# Reading the interface of a TPM domain minibinder

The surface this binder covers is a mostly helical patch bearing tryptophans and arginines, on a TPM domain-containing protein from Neisseriales.

Target sequence: MNRWQRAWRHLCSTGWQARRQFPAAQLKRLERQIAESERAHRGQLRFVVESALDWRAAWRGMSARERALQWFGELRVWDTEDNTGVLVYLLLAERRIEIVADRGIHRLAPAGEWAGICADMQRAFAAGAHVEGLESGLRRIHALLLAHAPRNGEPFVNELPDQVVVR

Starting binder, 86 residues: GKEEIRELKKFLENAEAGYKENGVSKEAIIEPIEFFVLEVAEDLSEEDIEEFKRIFEKARRENDDLEVFFEAMKEFLDRVERELNQ

A model of the two together, with the target as the first chain:
């Protein structure tokens, strides 16, 4: 896909499509699952669903990962006591998923485990199972965090909002 | 370049179809096309640049229907392409 085609794809992707694919009741269910997951491990989870990049950024070659890092900063996912924030970013226009884990979590798991989770989510998304893909990804992330960063009797403190951002 | 003008003509055709089908705002159509014409401005004469600016000024000032804009832009890009083929 050349720059012109990429810019066009992002220009034509609309937020209405994202809202149709992520109905409010299913988003609410996912948000409850996020909140419930966080009680068992030290990770703080943020999910972002974005319809498209700014078409100028797409033209200039911005990657989905670069955009995920911007969201990581914008949502202050870094703002946790032990660097335990995890961002899951879905870019609908390109059917791309990126997972950005802060240092307190990233180093606890082998690099291949994060890549495997991302690949499974991308397969579900490519098959049209959008919300199911996010729920499956959450289950995989939950298992990973429970194995490597369990909450050992410490009081739960929710450090980041659990709402799924849909833009 | 000739190749860039051809890509811009394809973009214009896609933008016109998308405008009619998807309800994209006028500025969401006009702004990207303006940007892409400026990206190829080195291939344009001063007269072509002035005509381009007039087309966009008129589209922003007048209106509600982009049909005149799309027709003017198609004619403009066809002329530029012919000039580059000389």
């Amino acid at each position: 896909m050349n720059r012109w085609q990429r810019a066009w794809r992002h220009l034509c992707s609309t937020g209405w499509q994202a809202r149709r694919q992520f109905p409010a009741a299913q988003l609410k269910r996912l948000e409850r699952q996020i909140a419930e997951s966080e009680r068992a491990h030290r990770g703080q989870l943020r999910f972002v669903v974005e319809s498209a990049l700014d078409w100028r950024a797409a033209w200039r070659g911005m990657s989905a990962r670069e955009r995920a890092l911007q969201w990581f900063g914008e949502l202050r996912v870094w703002d946790t006591e032990d660097n335990t924030g995890v961002l899951v970013y879905l870019l609908l226009a390109e059917r791309r998923i990126e997972i950005v884990a802060d240092r307190g979590i990233h180093r606890l798991a082998p690099a291949g485990e994060w890549a495997g989770i991302c690949a499974d989510m991308q397969r579900a998304f490519a098959a049209g199972a959008h919300v199911e893909g996010l729920e499956s990804g959450l289950r995989r992330i939950h298992a990973l965090l429970l194995a490597h960063a369990p909450r050992n009797g410490e009081p739960f403190v929710n450090e980041l909002p659990d709402q799924v951002v849909v833009r | 370049g000739k190749e860039e003008i051809r890509e811009l003509k394809k973009f214009l055709e896609n933008a016109e179809a998308g405008y009619k089908e998807n309800g994209v705002s006028k500025e969401a159509i006009i702004e990207p096309i303006e940007f892409f014409v400026l990206e190829v401005a080195e291939d344009l004469s001063e007269e072509d640049i002035e005509e381009f600016k007039r087309i966009f000024e008129k589209a922003r000032r007048e209106n509600d229907d982009l049909e005149v804009f799309f027709e003017a832009m198609k004619e403009f890009l066809d002329r530029v392409e012919r000039e580059l083929n000389q």

Every structure and effect described here comes from computational prediction, not measurement. Each mutant is compared with the working design, the best one so far.

## Mutant 1

The Glu31Ala, Phe36Met mutant and the starting design are predicted to bind about equally: true or false?

False; the mutant is predicted to bind worse and is dropped. Both replacements lie in binder helix 2, removing a negative charge and an aromatic ring. Neither design docks convincingly, so contacts cannot explain the difference.

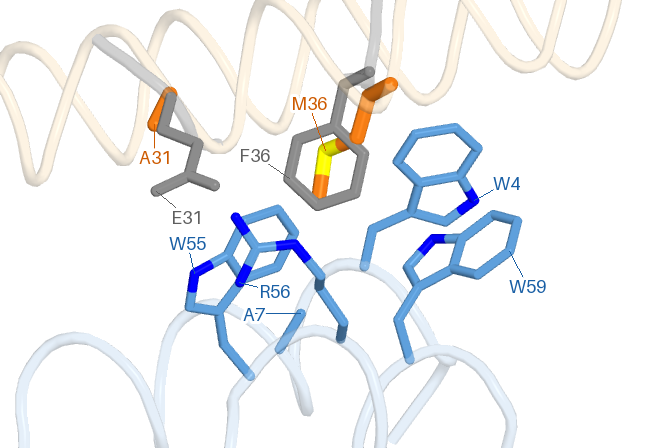
Glu31Ala and Phe36Met near target Trp4, Trp55, Arg56 and Trp59, with old side chains gray, new ones orange and target residues blue. These views use one predicted model apiece and draw its polar contacts as dashes; a bond that most other predictions lack is treated as absent in the text.

## Mutant 2

Is it true that Phe35Val with Phe36Trp would leave predicted binding unaffected?

No, it drops, and the starting design stays. One helix 2 side chain shrinks while its neighbor grows, but the placement remains too uncertain to interpret.

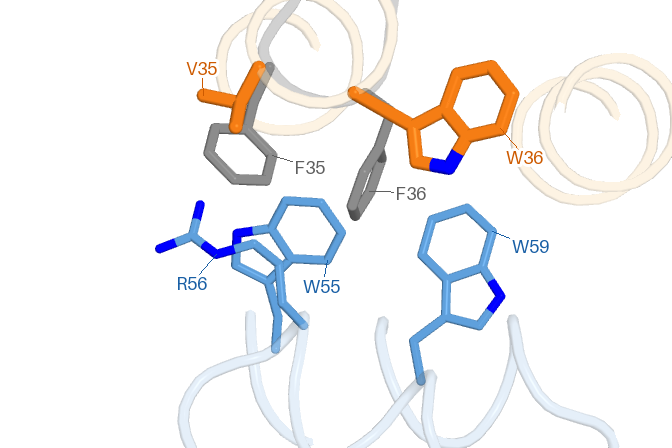
Phe35Val and Phe36Trp with target Trp55, Arg56 and Trp59, the old binder overlaid on the new pose.

## Mutant 3

Is predicted binding lower or higher after Ala28Arg?

Higher, and this becomes the working design. The binder now has a credible pose, with Arg28 in helix 2 lying against target Leu11 and hydrogen bonding to its backbone. Arginine's reach and hydrogen bond donors, which alanine's side chain lacks, may anchor the binder.

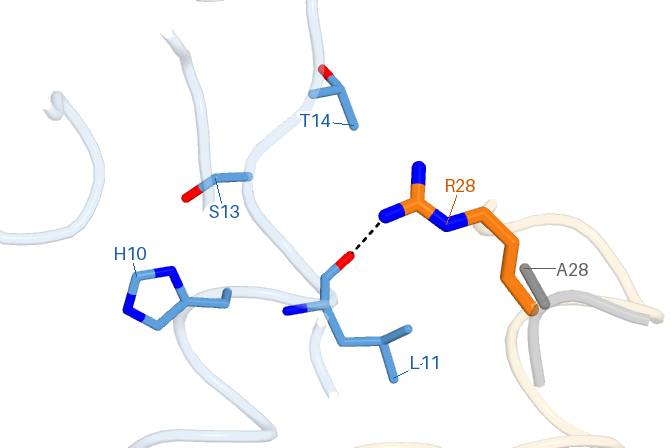
Ala28Arg beside target His10, Leu11, Ser13 and Thr14.

## Mutant 4

Is the design expected to be a worse binder after Phe11Met and Glu31Arg?

Yes, far worse, so both are discarded. Beforehand, Phe11 in helix 1 rests on target Trp8, and Glu31 forms a salt bridge with target Arg56. Afterward, no pose is reliable. Losing the ring could hurt, as could setting one positive charge against another.

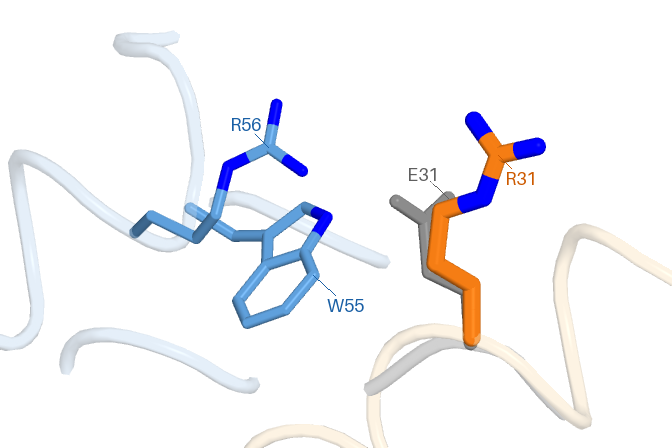
Glu31Arg with target Trp55 and Arg56.

## Mutant 5

Relative to the working design, is the Gly18Ala, Val40Leu mutant a tighter or looser binder in the model?

Tighter, and both replacements are kept. Gly18 in helix 1 has no consistent contact, whereas alanine's methyl group meets target Trp8. Alanine also favors helices more than glycine does. Position 40 in helix 2 makes no lasting contact with either side chain here, though it may still contribute.

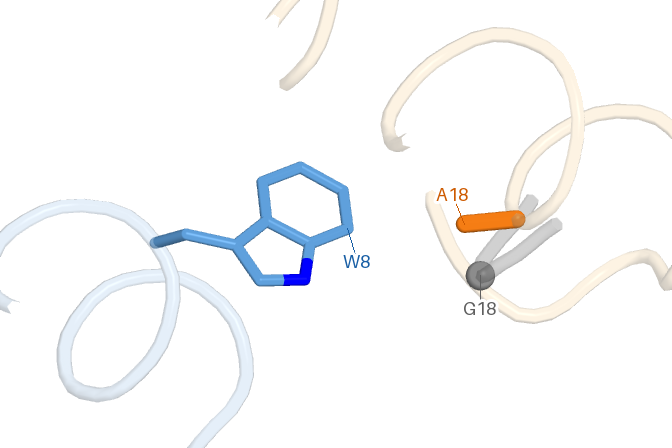
Gly18Ala beside target Trp8.

## Mutant 6

The Leu8Met, Asn22Arg mutant and the working design are predicted to bind about equally: true or false?

False; predicted binding weakens, and neither is kept. Position 8 in helix 1 only grazes target Trp4, before and after. In the loop, Arg22 brushes target Trp8 and Cys12, where asparagine had no stable contact. Meanwhile, binder Arg28 loses its packing against target Leu11, which may outweigh those light touches.

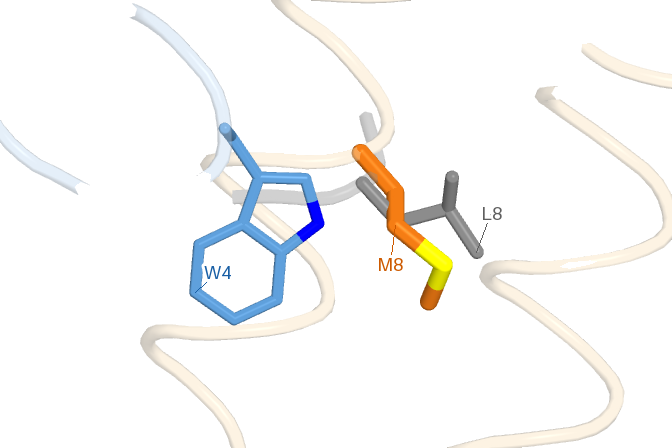
Leu8Met beside target Trp4.

## Mutant 7

Is it true that Glu4Lys with Glu39Leu would leave predicted binding unaffected?

No, it falls sharply, and the working design stands. Position 4 in helix 1 lies against target Trp4 either way. Leu39 in helix 2 retains the contact with target Trp59 and adds Trp4, but loses glutamate's salt bridge to Arg60. Both replacements make the binder more positive, which probably suits this arginine-rich surface poorly.

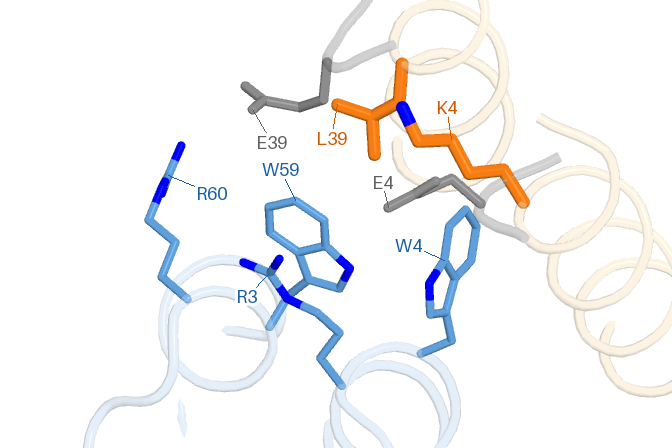
Glu4Lys and Glu39Leu with target Arg3, Trp4, Trp59 and Arg60.

## Mutant 8

Is predicted binding lower or higher after Glu7Arg?

Lower, so Glu7 stays. In helix 1, it rests on target Trp4 and hydrogen bonds to target Asn2. Arginine touches both but forms no such bond. That loss, or the added positive charge, is a plausible cause.

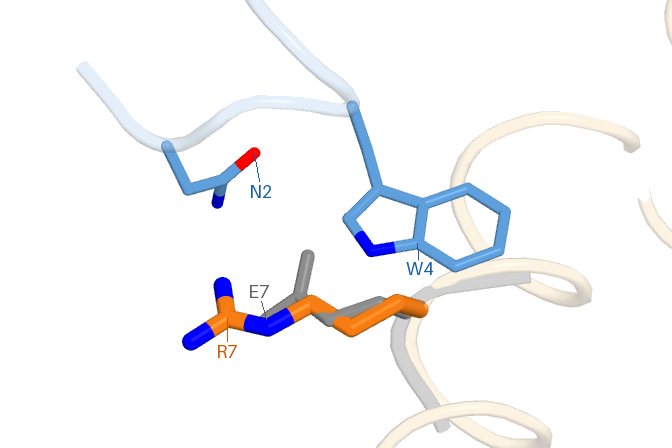
Glu7Arg with target Asn2 and Trp4.

## Mutant 9

Is the design expected to be a worse binder after Arg28Tyr?

Yes, by a wide margin, and Arg28 remains. Tyrosine only skims target Leu11 and loses the hydrogen bond to its backbone, while binder Glu31 slips off target Trp55. Since alanine also fares worse here, arginine's flexible reach and hydrogen bonding seem to matter more than bulk.

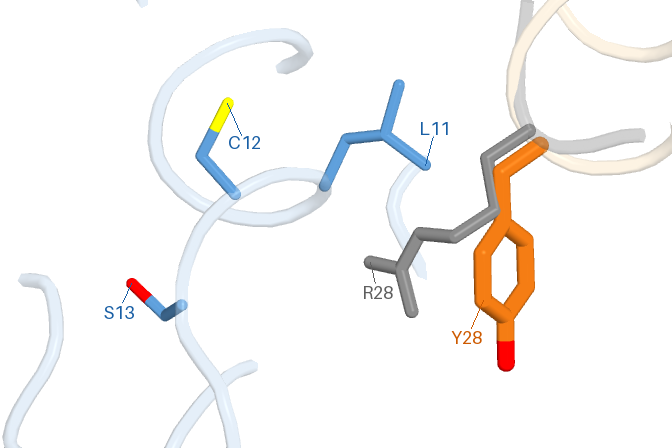
Arg28Tyr beside target Leu11, Cys12 and Ser13.

## Mutant 10

Relative to the working design, is the Val24Leu, Pro32Ala mutant a tighter or looser binder in the model?

Tighter, and both carry forward. In the loop, Val24 scarcely reaches target Trp8 and Cys12, while the longer leucine settles against Trp8 and Leu11. Ala32 keeps proline's contact with target Trp55 but gives up Leu11. Fuller hydrophobic packing, a more regular helix 2, or both could explain the gain.

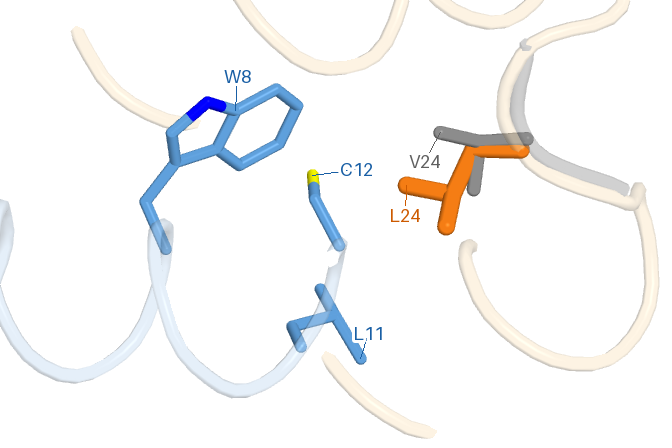
Val24Leu with target Trp8, Leu11 and Cys12.

## Mutant 11

The Glu7Gly, Phe36Trp mutant and the working design are predicted to bind about equally: true or false?

False; the prediction is far worse, and both are set aside. In the working design, Glu7 rests on target Trp4, and Phe36 sits among target Trp4, Trp55 and Trp59. The mutant has no dependable pose. Glycine may loosen helix 1, and tryptophan may overfill phenylalanine's space.

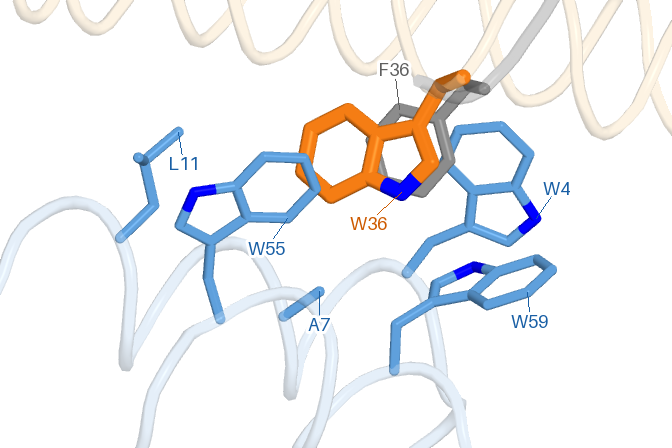
Phe36Trp among target Trp4, Ala7, Leu11, Trp55 and Trp59.

## Mutant 12

Is it true that Glu4Asp with Ala41Arg would leave predicted binding unaffected?

No, it rises, and this becomes the working design. Glu4 by now forms a salt bridge with target Arg3; the shorter aspartate preserves it and also packs against target Trp4. Position 41 in helix 2 has no persistent target contact in either form. The contacts point toward Asp4, but its effect is not isolated.

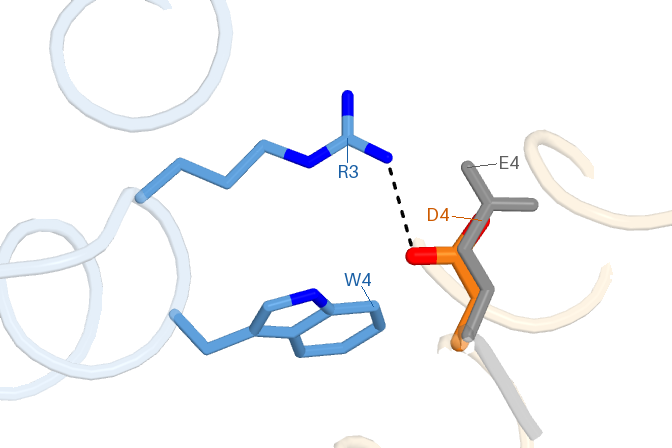
Glu4Asp with target Arg3 and Trp4.

## Mutant 13

Is predicted binding lower or higher after Phe11Ala and Phe36His?

Much lower, and both phenylalanines stay. Phe11 spans target Trp4, Trp8 and Leu11, while Phe36 meets target Trp4, Trp55 and Trp59. With a small alanine and a polar histidine in their places, the pose becomes uncertain, probably because the hydrophobic center of the interface is depleted.

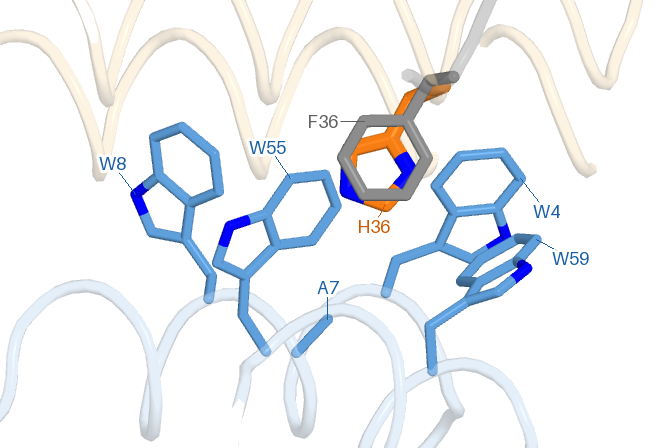
Phe36His among target Trp4, Ala7, Trp8, Trp55 and Trp59.

## Mutant 14

Is the design expected to be a worse binder after Asn14Met and Glu50Ala?

No, about the same, so the working design is unchanged. Asparagine and methionine at position 14 in helix 1 both lie against target Trp8, and extra hydrophobicity brings no evident benefit. Position 50 in helix 3 makes no regular contact with either side chain.

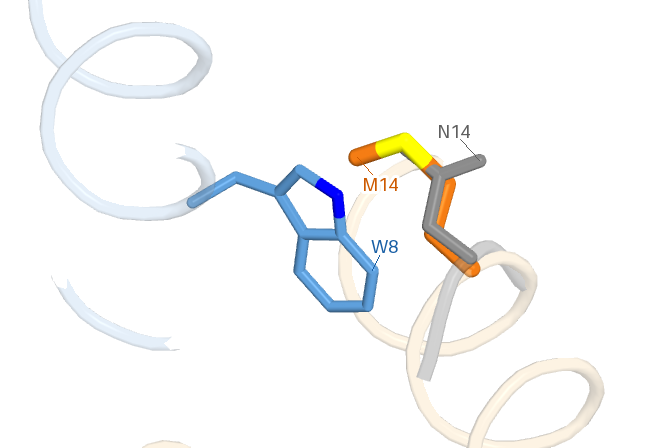
Asn14Met beside target Trp8.

## Mutant 15

Relative to the working design, is the Asn14Met, Glu31Asp mutant a tighter or looser binder in the model?

Neither; predicted affinity is about equal, and the mutant is not adopted. Met14 again takes over the contact with target Trp8. Asp31 keeps the negative charge but loses the salt bridge to target Arg56 and most of the contact with Trp55. That bridge therefore appears dispensable, at least alongside Met14.

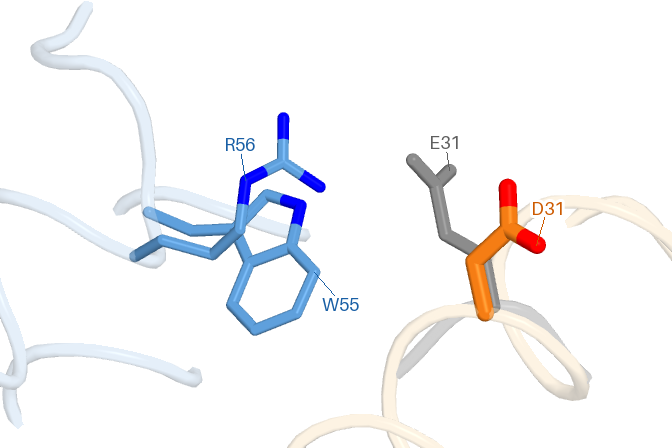
Glu31Asp with target Trp55 and Arg56.

## What this target wants

The best design is mutant 12, with a confidently modelled interface and far better predicted binding than the start. It carries Glu4Asp, Gly18Ala, Val24Leu, Ala28Arg, Pro32Ala, Val40Leu and Ala41Arg.

Final binder sequence: GKEDIRELKKFLENAEAAYKENGLSKERIIEAIEFFVLELREDLSEEDIEEFKRIFEKARRENDDLEVFFEAMKEFLDRVERELNQ

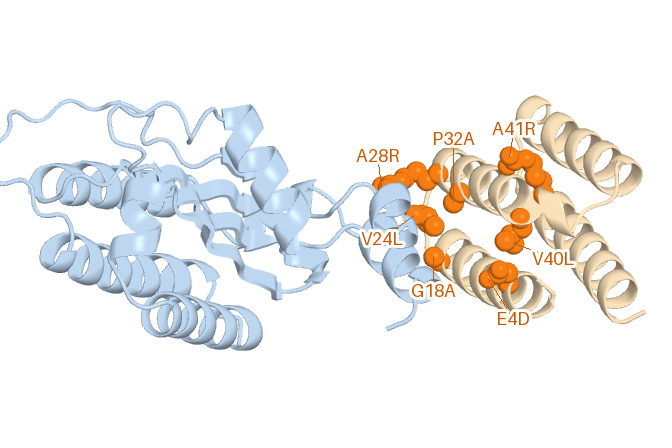
The final complex, with the target pale blue, the binder pale orange and side chains that differ from the start as orange spheres.

The predictions favor a nonpolar center laid across the target's tryptophans. Binder Phe11 covers target Trp4, Trp8 and Leu11; Phe36 meets Trp4, Trp55 and Trp59; and Phe35 lies along Trp55, Arg56, Trp59 and Arg60. Every mutant altering these rings fares worse, though each carries a second replacement. Smaller nonpolar side chains fill in around them: binder Ala15, Ala18 and Leu24 on target Trp8, Ala32 on Trp55, and Leu8 and Leu40 on Trp4 in the final model.

The clearest single preference is arginine at binder position 28, reaching the backbone of target Leu11. Elsewhere the predictions favor acidic side chains: binder Asp4 facing target Arg3, Glu39 facing Arg60, Glu7 beside Trp4, and glutamate or aspartate at 31 near Arg56. Position 14 appears to accept asparagine or methionine.

The changes to avoid, according to the predictions, are positive charge at binder positions 4, 7 and 31, loss of the acid at 39, alanine or tyrosine at 28, and smaller, larger or more polar substitutes for the central phenylalanines. Of these, only the changes at 7 and 28 are tested alone.